# A minibinder on the helices and strands of a CYTH domain

The binder covers a mixed surface on its target, a CYTH domain-containing protein from Actinomycetes. This surface takes in the N-terminal segment and its helix, several strands, a loop bearing an arginine, and a second helix rich in leucine. The binder, 81 residues long, meets it mainly with four strands. Every structure here is modelled, and every effect on binding is a computed judgment, not a measurement.

Target sequence: MSEHGVVAMSLKYAVVERERRFLVNSIPEGVVESIQITDRYVEGSRLRLREMVWPDGRRVRKLGHKVRLTDGPAAVACTSMYLDDAEWALLRQLPARTLQKVRHRVSREDWQIAVDELEDGTLLAEIDDGDTPSSTLPAWLDIAMDVSADERWTGAALAR

Starting binder sequence: MIDLKSFELLSEKDKKRVEEIVKEIEEKNGNIPNAIQKKLPKGGAIFLVKRDGDLFVFLIYIKEKEVYVLELLKGKSPSSQ

A model of the two together, with the target as the first chain:
Amino acid sequence: MSEHGVVAMSLKYAVVERERRFLVNSIPEGVVESIQITDRYVEGSRLRLREMVWPDGRRVRKLGHKVRLTDGPAAVACTSMYLDDAEWALLRQLPARTLQKVRHRVSREDWQIAVDELEDGTLLAEIDDGDTPSSTLPAWLDIAMDVSADERWTGAALAR
Amino acid sequence: MIDLKSFELLSEKDKKRVEEIVKEIEEKNGNIPNAIQKKLPKGGAIFLVKRDGDLFVFLIYIKEKEVYVLELLKGKSPSSQ
């Protein structure tokens, strides 16, 4: 299937994500949960394996598939599914680059956003606009830089 | 039929193996040996297919009974017999 065919097929079977990304100077008030995340970006593919661990030890494993809808990283067609132990054991053997982070989910006023804390302490906020593009921002988010169009700040680029 | 860079980079032997697996998936409605099938929430499936020490991973969507391969990967399986 050509790249155009992959986009068309993915739109039939996926949920659209439109994310804006910002480097921020601090973690805002209103954190409702913090999750340890390990991502494996599977080499040669659009697949990502994600393991999420909550403070109480609850563990979730997912497979994600993301196909870009436009040039650049902001709009993607996403499929996500939970994995059982057998599926995980096979898929985690694939060559992959890894990213570890702590995701702080922030619920404040009418906003629900993520602020990801990278291993080096860098804070990266993600705002998911869903199907409707937006330029609005929470007044309380201490933004240092808008990196929404910057390929270097995608998870795939940050993974080692 | 399979228009992916990952398919084009396979050896001719492996291209043939992959085509045979996709044909089996179509003919047997996904019920093929040495494989895990995980259905996707909105249709399609991922197949984890073990063959002769290799692991083939297919992301497949189905439209009007046609099989479309969106991702194809080859890795190693830890089990060979």

Each mutant makes one edit to the running best and is compared with it. Edited residues always belong to the binder, and the residues they contact belong to the target.

## The first strand, its loop and the Leu90 patch

The first mutant has arginine in place of Lys38, a first-strand residue that forms a salt bridge with the target's Glu87 and a hydrogen bond to the backbone of Tyr82. Predicted binding is much weaker. Arginine keeps both interactions and adds contact with Met81, so the contacts do not explain the loss. Its broader tip may simply fit less well.

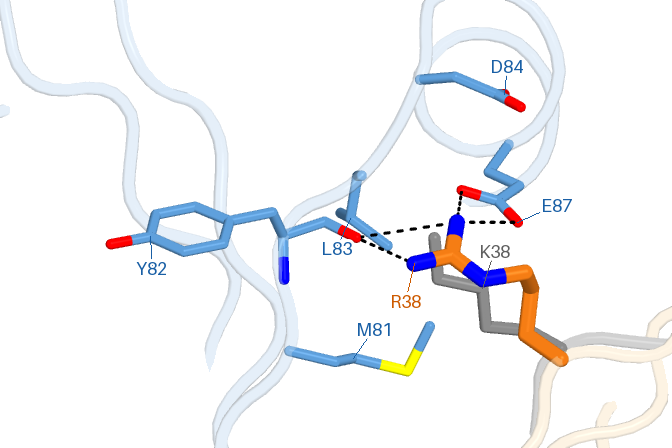
Arginine in place of Lys38 near Met81, Tyr82 and Glu87, with the old side chain gray, the new one orange and target residues blue. Dashes in these pictures mark polar contacts in a single prediction; some don't hold up in repeat predictions, and the text doesn't count them.

In the following loop, Lys42 rests against the target's Tyr13. Histidine in its place is expected to hurt binding. The ring still touches Tyr13, which suggests that lysine's reach or positive charge matters beyond that contact.

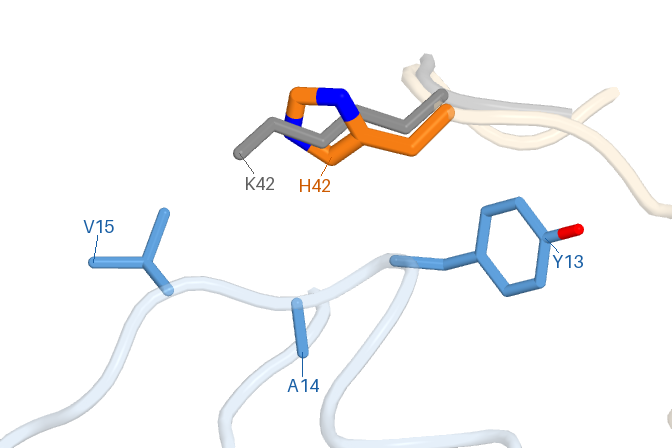
Histidine in place of Lys42, beside the target's Tyr13, Ala14 and Val15.

Next comes glutamine in place of Leu55, which lies on the third strand against the target's Leu90. Predicted affinity falls sharply, and the mutant cannot be placed reliably on the target. A polar amide is probably a poor partner for this hydrophobic patch.

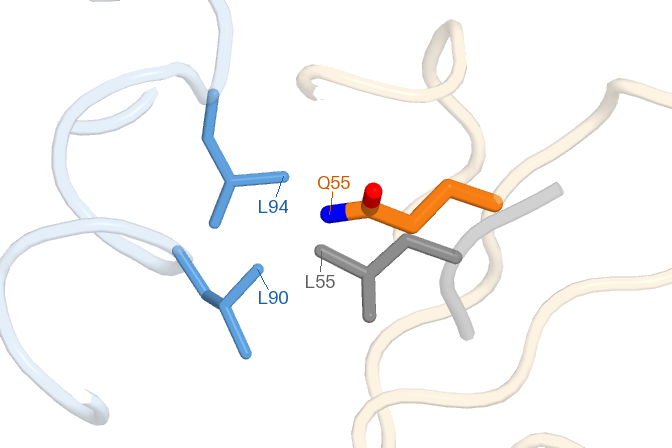
Glutamine in place of Leu55, with the target's Leu90 and Leu94.

Another mutant puts valine in place of Lys42, the loop's contact with Tyr13. This is predicted to diminish binding greatly. Valine touches Ala14 and Thr79 as well as Tyr13, so extra contacts alone do not make a better design. A short, branched, nonpolar side chain may suit this loop badly. The starting design remains the running best.

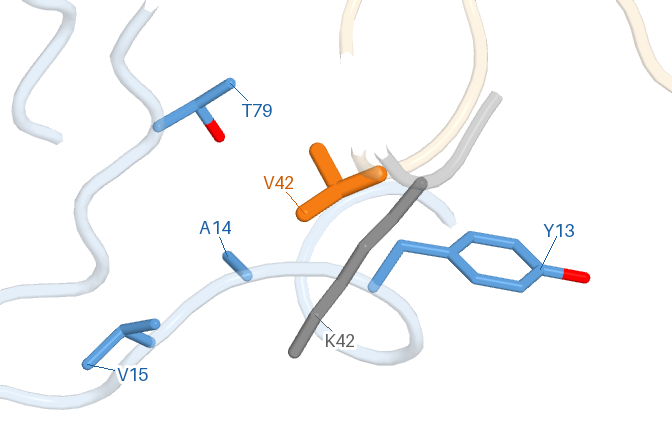
Valine in place of Lys42, among the target's Tyr13, Ala14, Val15 and Thr79.

## The rim of the interface

On the third strand, Lys63 touches the target's Met9 and sits close to another positive charge, the target's Lys12. With histidine in place of Lys63, predicted binding is stronger. Histidine keeps Met9 and now contacts and hydrogen-bonds to Lys12, while the binder's Leu73 gains contact with Leu94. Since histidine is mostly uncharged at neutral pH, relief of repulsion is the likely reason. This mutant becomes the running best.

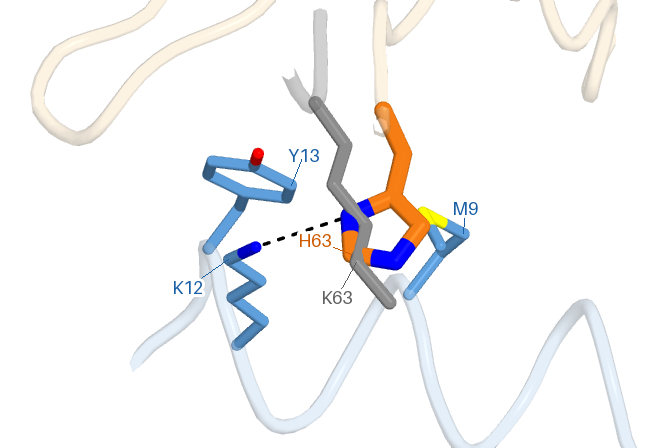
Histidine in place of Lys63, facing the target's Met9, Lys12 and Tyr13.

Aspartate in place of Ser77 alters a loop residue that has no consistent contact with the target. Predicted affinity rises, and the edit is carried forward alongside His63. Aspartate only grazes Leu90, although elsewhere the binder's Lys42 gains a hydrogen bond to the backbone of Ala14. The local contacts offer little explanation, and the effect may be indirect, through loop shape or overall charge.

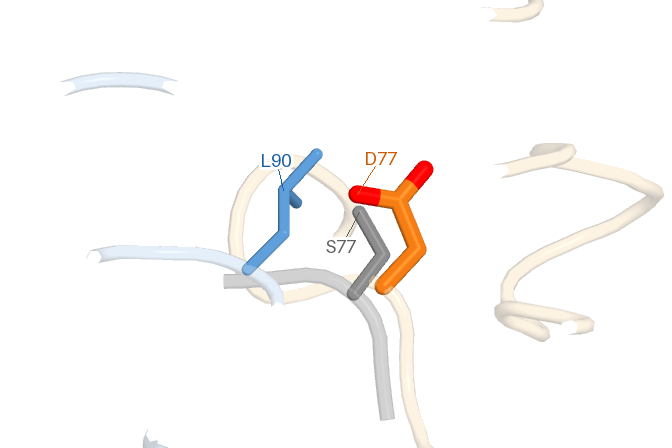
Aspartate in place of Ser77, near the target's Leu90.

Now consider serine in place of Lys42, which in the running best touches Tyr13 and Ala14 and bonds to the Ala14 backbone. Predicted binding is weaker. Serine keeps Tyr13 and hydrogen-bonds to Thr79, but gives up Ala14. The binder's His63 also loses a hydrogen bond, one that the running best directs to Tyr13. Histidine, valine and serine all lack lysine's length and full charge, so either property could be what this position needs.

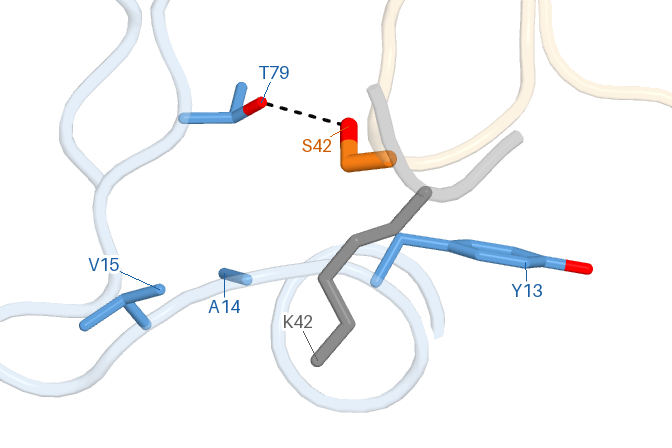
Serine in place of Lys42, with the target's Tyr13, Ala14, Val15 and Thr79.

## Across the binder's strands

Glu71, on the fourth strand, lies against the target's Ser45, Arg46, Leu47 and His65. It forms a salt bridge with Arg46 and hydrogen bonds to His65 and the Arg46 backbone. Aspartate in place of Glu71 is expected to hurt binding badly. Its hydrogen bonds survive, but the salt bridge and the packing against Arg46 and Leu47 disappear, as does the backbone bond from the binder's Leu70 to Arg46. Aspartate has the same charge but is one methylene shorter, apparently too short to hold this network together.

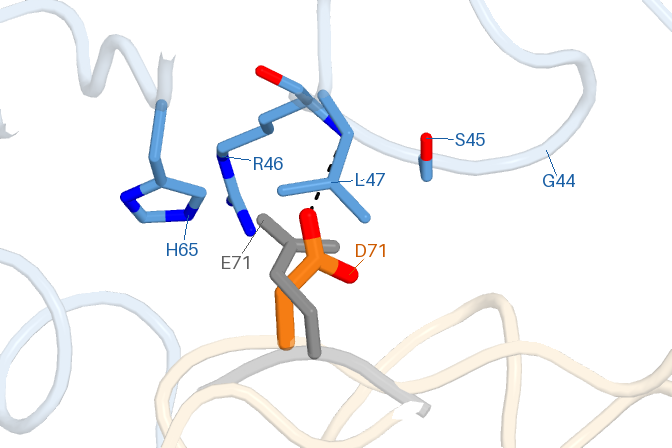
Aspartate in place of Glu71, beside the target's Ser45, Arg46, Leu47 and His65.

Tyrosine in place of Phe47 adds a hydroxyl to a second-strand residue with no lasting target contact. Predicted binding is about the same, and the edit is not kept. Tyrosine also stays clear of the target, which probably explains the indifference.

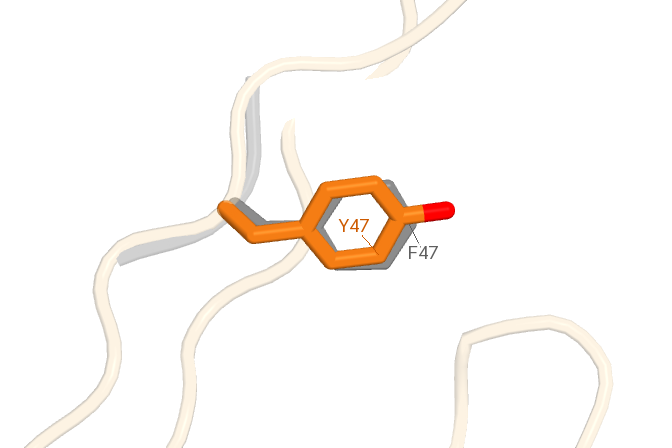
Tyrosine in place of Phe47, with no target residue near enough to draw.

Its neighbor Leu48 nestles against the target's Glu87, Leu90 and Leu91. Isoleucine in place of Leu48 leaves predicted affinity essentially unchanged, so leucine stays. Isoleucine meets the same residues, suggesting that either shape supplies enough hydrophobic surface. The binder's Lys42 loses its bond to Ala14 here, so that bond alone is unlikely to be decisive.

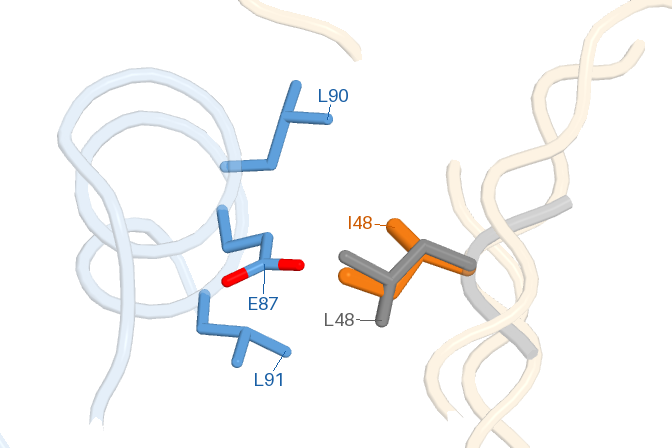
Isoleucine in place of Leu48, against the target's Glu87, Leu90 and Leu91.

Gly75, on the fourth strand, just brushes the target's Leu94. With valine in place of Gly75, predicted binding is far weaker. Valine contacts Leu94 and Pro95, but the binder's Lys42 parts from Ala14 and its Leu48 from Glu87. The added bulk may shift the binder, or the backbone may need glycine's freedom here.

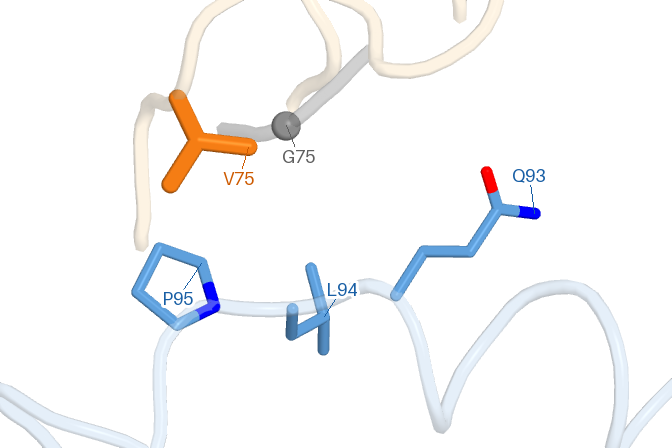
Valine in place of Gly75, near the target's Gln93, Leu94 and Pro95.

On the first strand, Ile36 makes only light contact with the target's Glu87 and Leu90. Phenylalanine in place of Ile36 is predicted to diminish binding severely. The ring settles against Ala86 and Leu90, while across the interface the binder's Leu70 loses Val6. As with valine at position 75, a larger group beside this helix may disturb how the whole binder sits.

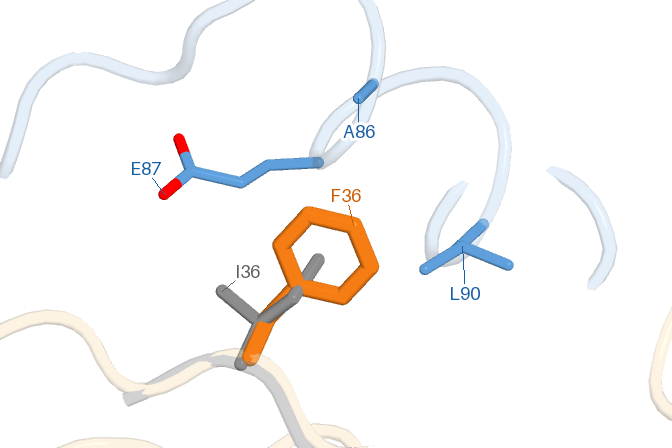
Phenylalanine in place of Ile36, with the target's Ala86, Glu87 and Leu90.

## The target's N-terminal segment and the Arg46 loop

Glutamate in place of Asp3 lengthens a loop residue that touches the target's Met1. Predicted binding hardly moves, and aspartate is retained. Glutamate keeps that contact and adds hydrogen bonds to the backbone of Met1 and Ser2. Chain ends are often mobile and exposed to water, so such bonds may be worth little.

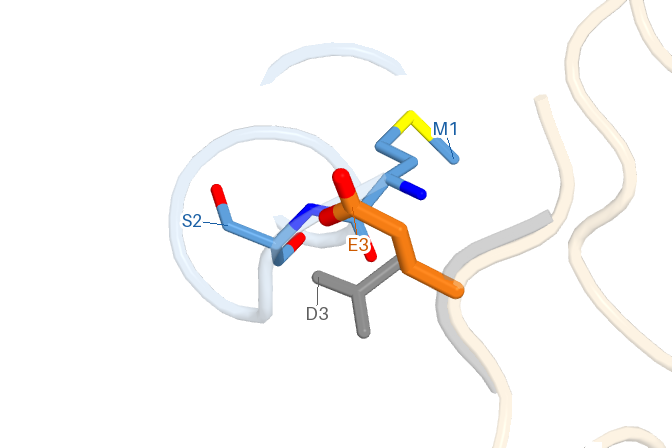
Glutamate in place of Asp3, by the target's Met1 and Ser2.

His63 in the running best touches Met9 and hydrogen-bonds to Tyr13. Glutamine in place of His63 is expected neither to help nor to hurt, and histidine stays. Glutamine keeps Met9 and bonds to Lys12 instead. This supports the inference that the earlier gain comes from a neutral polar group replacing a positive one, with no special need for a ring.

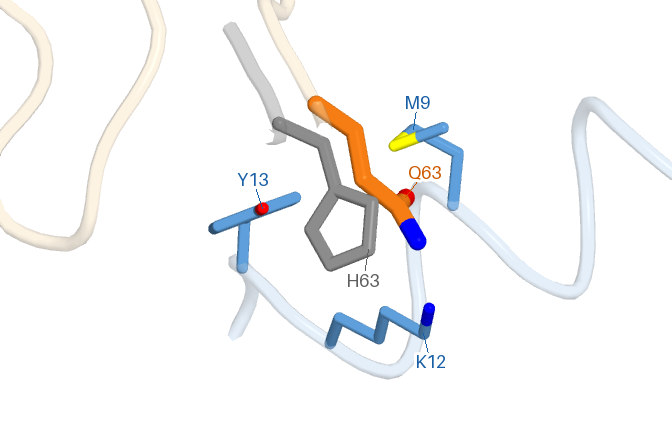
Glutamine in place of His63, facing the target's Met9, Lys12 and Tyr13.

Phenylalanine in place of Leu70 enlarges a fourth-strand residue that contacts the target's Met1 and Val6 and bonds through its backbone to Arg46. Predicted affinity holds about level, and the running best is unchanged. The ring preserves these interactions and also reaches Met9 and His65. There seems to be room for it, but no clear reward for filling that room.

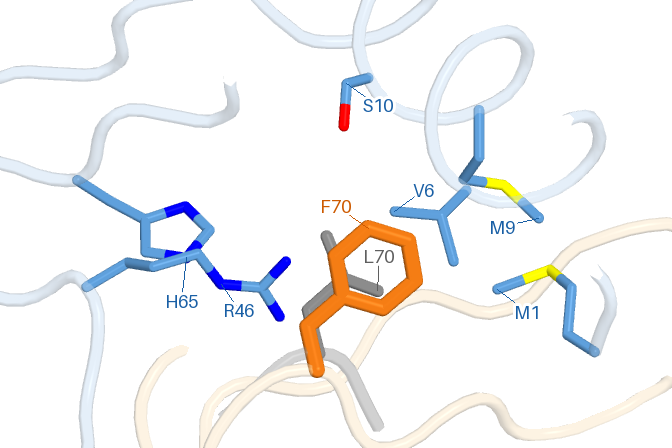
Phenylalanine in place of Leu70, among the target's Met1, Val6, Met9, Arg46 and His65.

Isoleucine in place of Glu71 puts a hydrocarbon where the carboxylate pairs with the target's Arg46 and His65. Predicted binding is much weaker, and no dependable bound arrangement emerges. Isoleucine's side chain can form neither a salt bridge nor hydrogen bonds, probably leaving those polar partners unsatisfied.

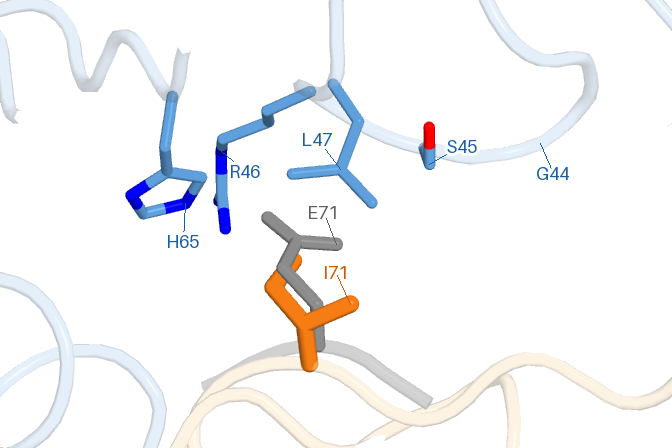
Isoleucine in place of Glu71, with the target's Ser45, Arg46, Leu47 and His65.

Arginine in place of Glu71 reverses the charge that faces Arg46 and His65. Predicted affinity falls steeply, again without a trustworthy placement on the target. Repulsion from Arg46 is a likely contributor. Taken together, the substitutions here suggest a need for both negative charge and glutamate's length.

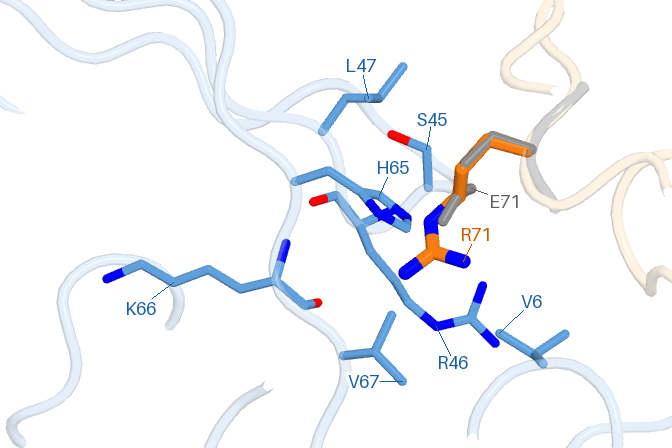
Arginine in place of Glu71, overlaid on the earlier design's pose near the target's Ser45, Arg46, Leu47 and His65.

## What this target wants from a binder

The best design overall carries histidine in place of Lys63 and aspartate in place of Ser77. Its predicted binding is much stronger than that of the starting design, and its interface is modelled with confidence.

Final binder sequence: MIDLKSFELLSEKDKKRVEEIVKEIEEKNGNIPNAIQKKLPKGGAIFLVKRDGDLFVFLIYIHEKEVYVLELLKGKDPSSQ

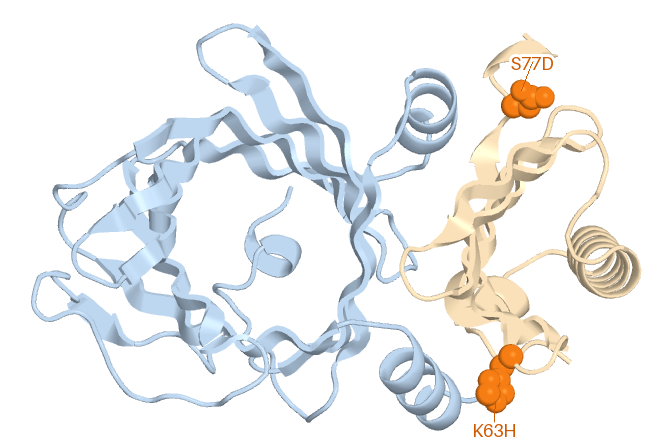
The final complex, with the target pale blue, the binder pale orange and side chains that differ from the start as orange spheres.

The predictions favor a hydrophobic center with closely matched polar partners around it. The binder's Leu48, Leu55 and Val57 cover the target's Leu90, Leu91 and Leu94. Position 55 appears to need a nonpolar side chain, while position 48 accepts leucine or isoleucine and position 70 leucine or phenylalanine. The binder's Leu40, Ile46, Leu59, Tyr61, Tyr68 and Leu73 also contribute contacts, though their preferences are untested.

Among the polar positions, the predictions favor glutamate at 71 for the target's Arg46 and His65, lysine at 38 for Glu87 and the Tyr82 backbone, and lysine at 42 beside Tyr13. They prefer histidine or glutamine at 63 and, for less clear reasons, aspartate at 77. They argue against a positive charge facing the target's Lys12 or Arg46, and against extra bulk at binder positions 36 and 75. Even charge-preserving swaps at 38 and 71 carry a large predicted cost, so the shape of a side chain deserves as much attention as its charge.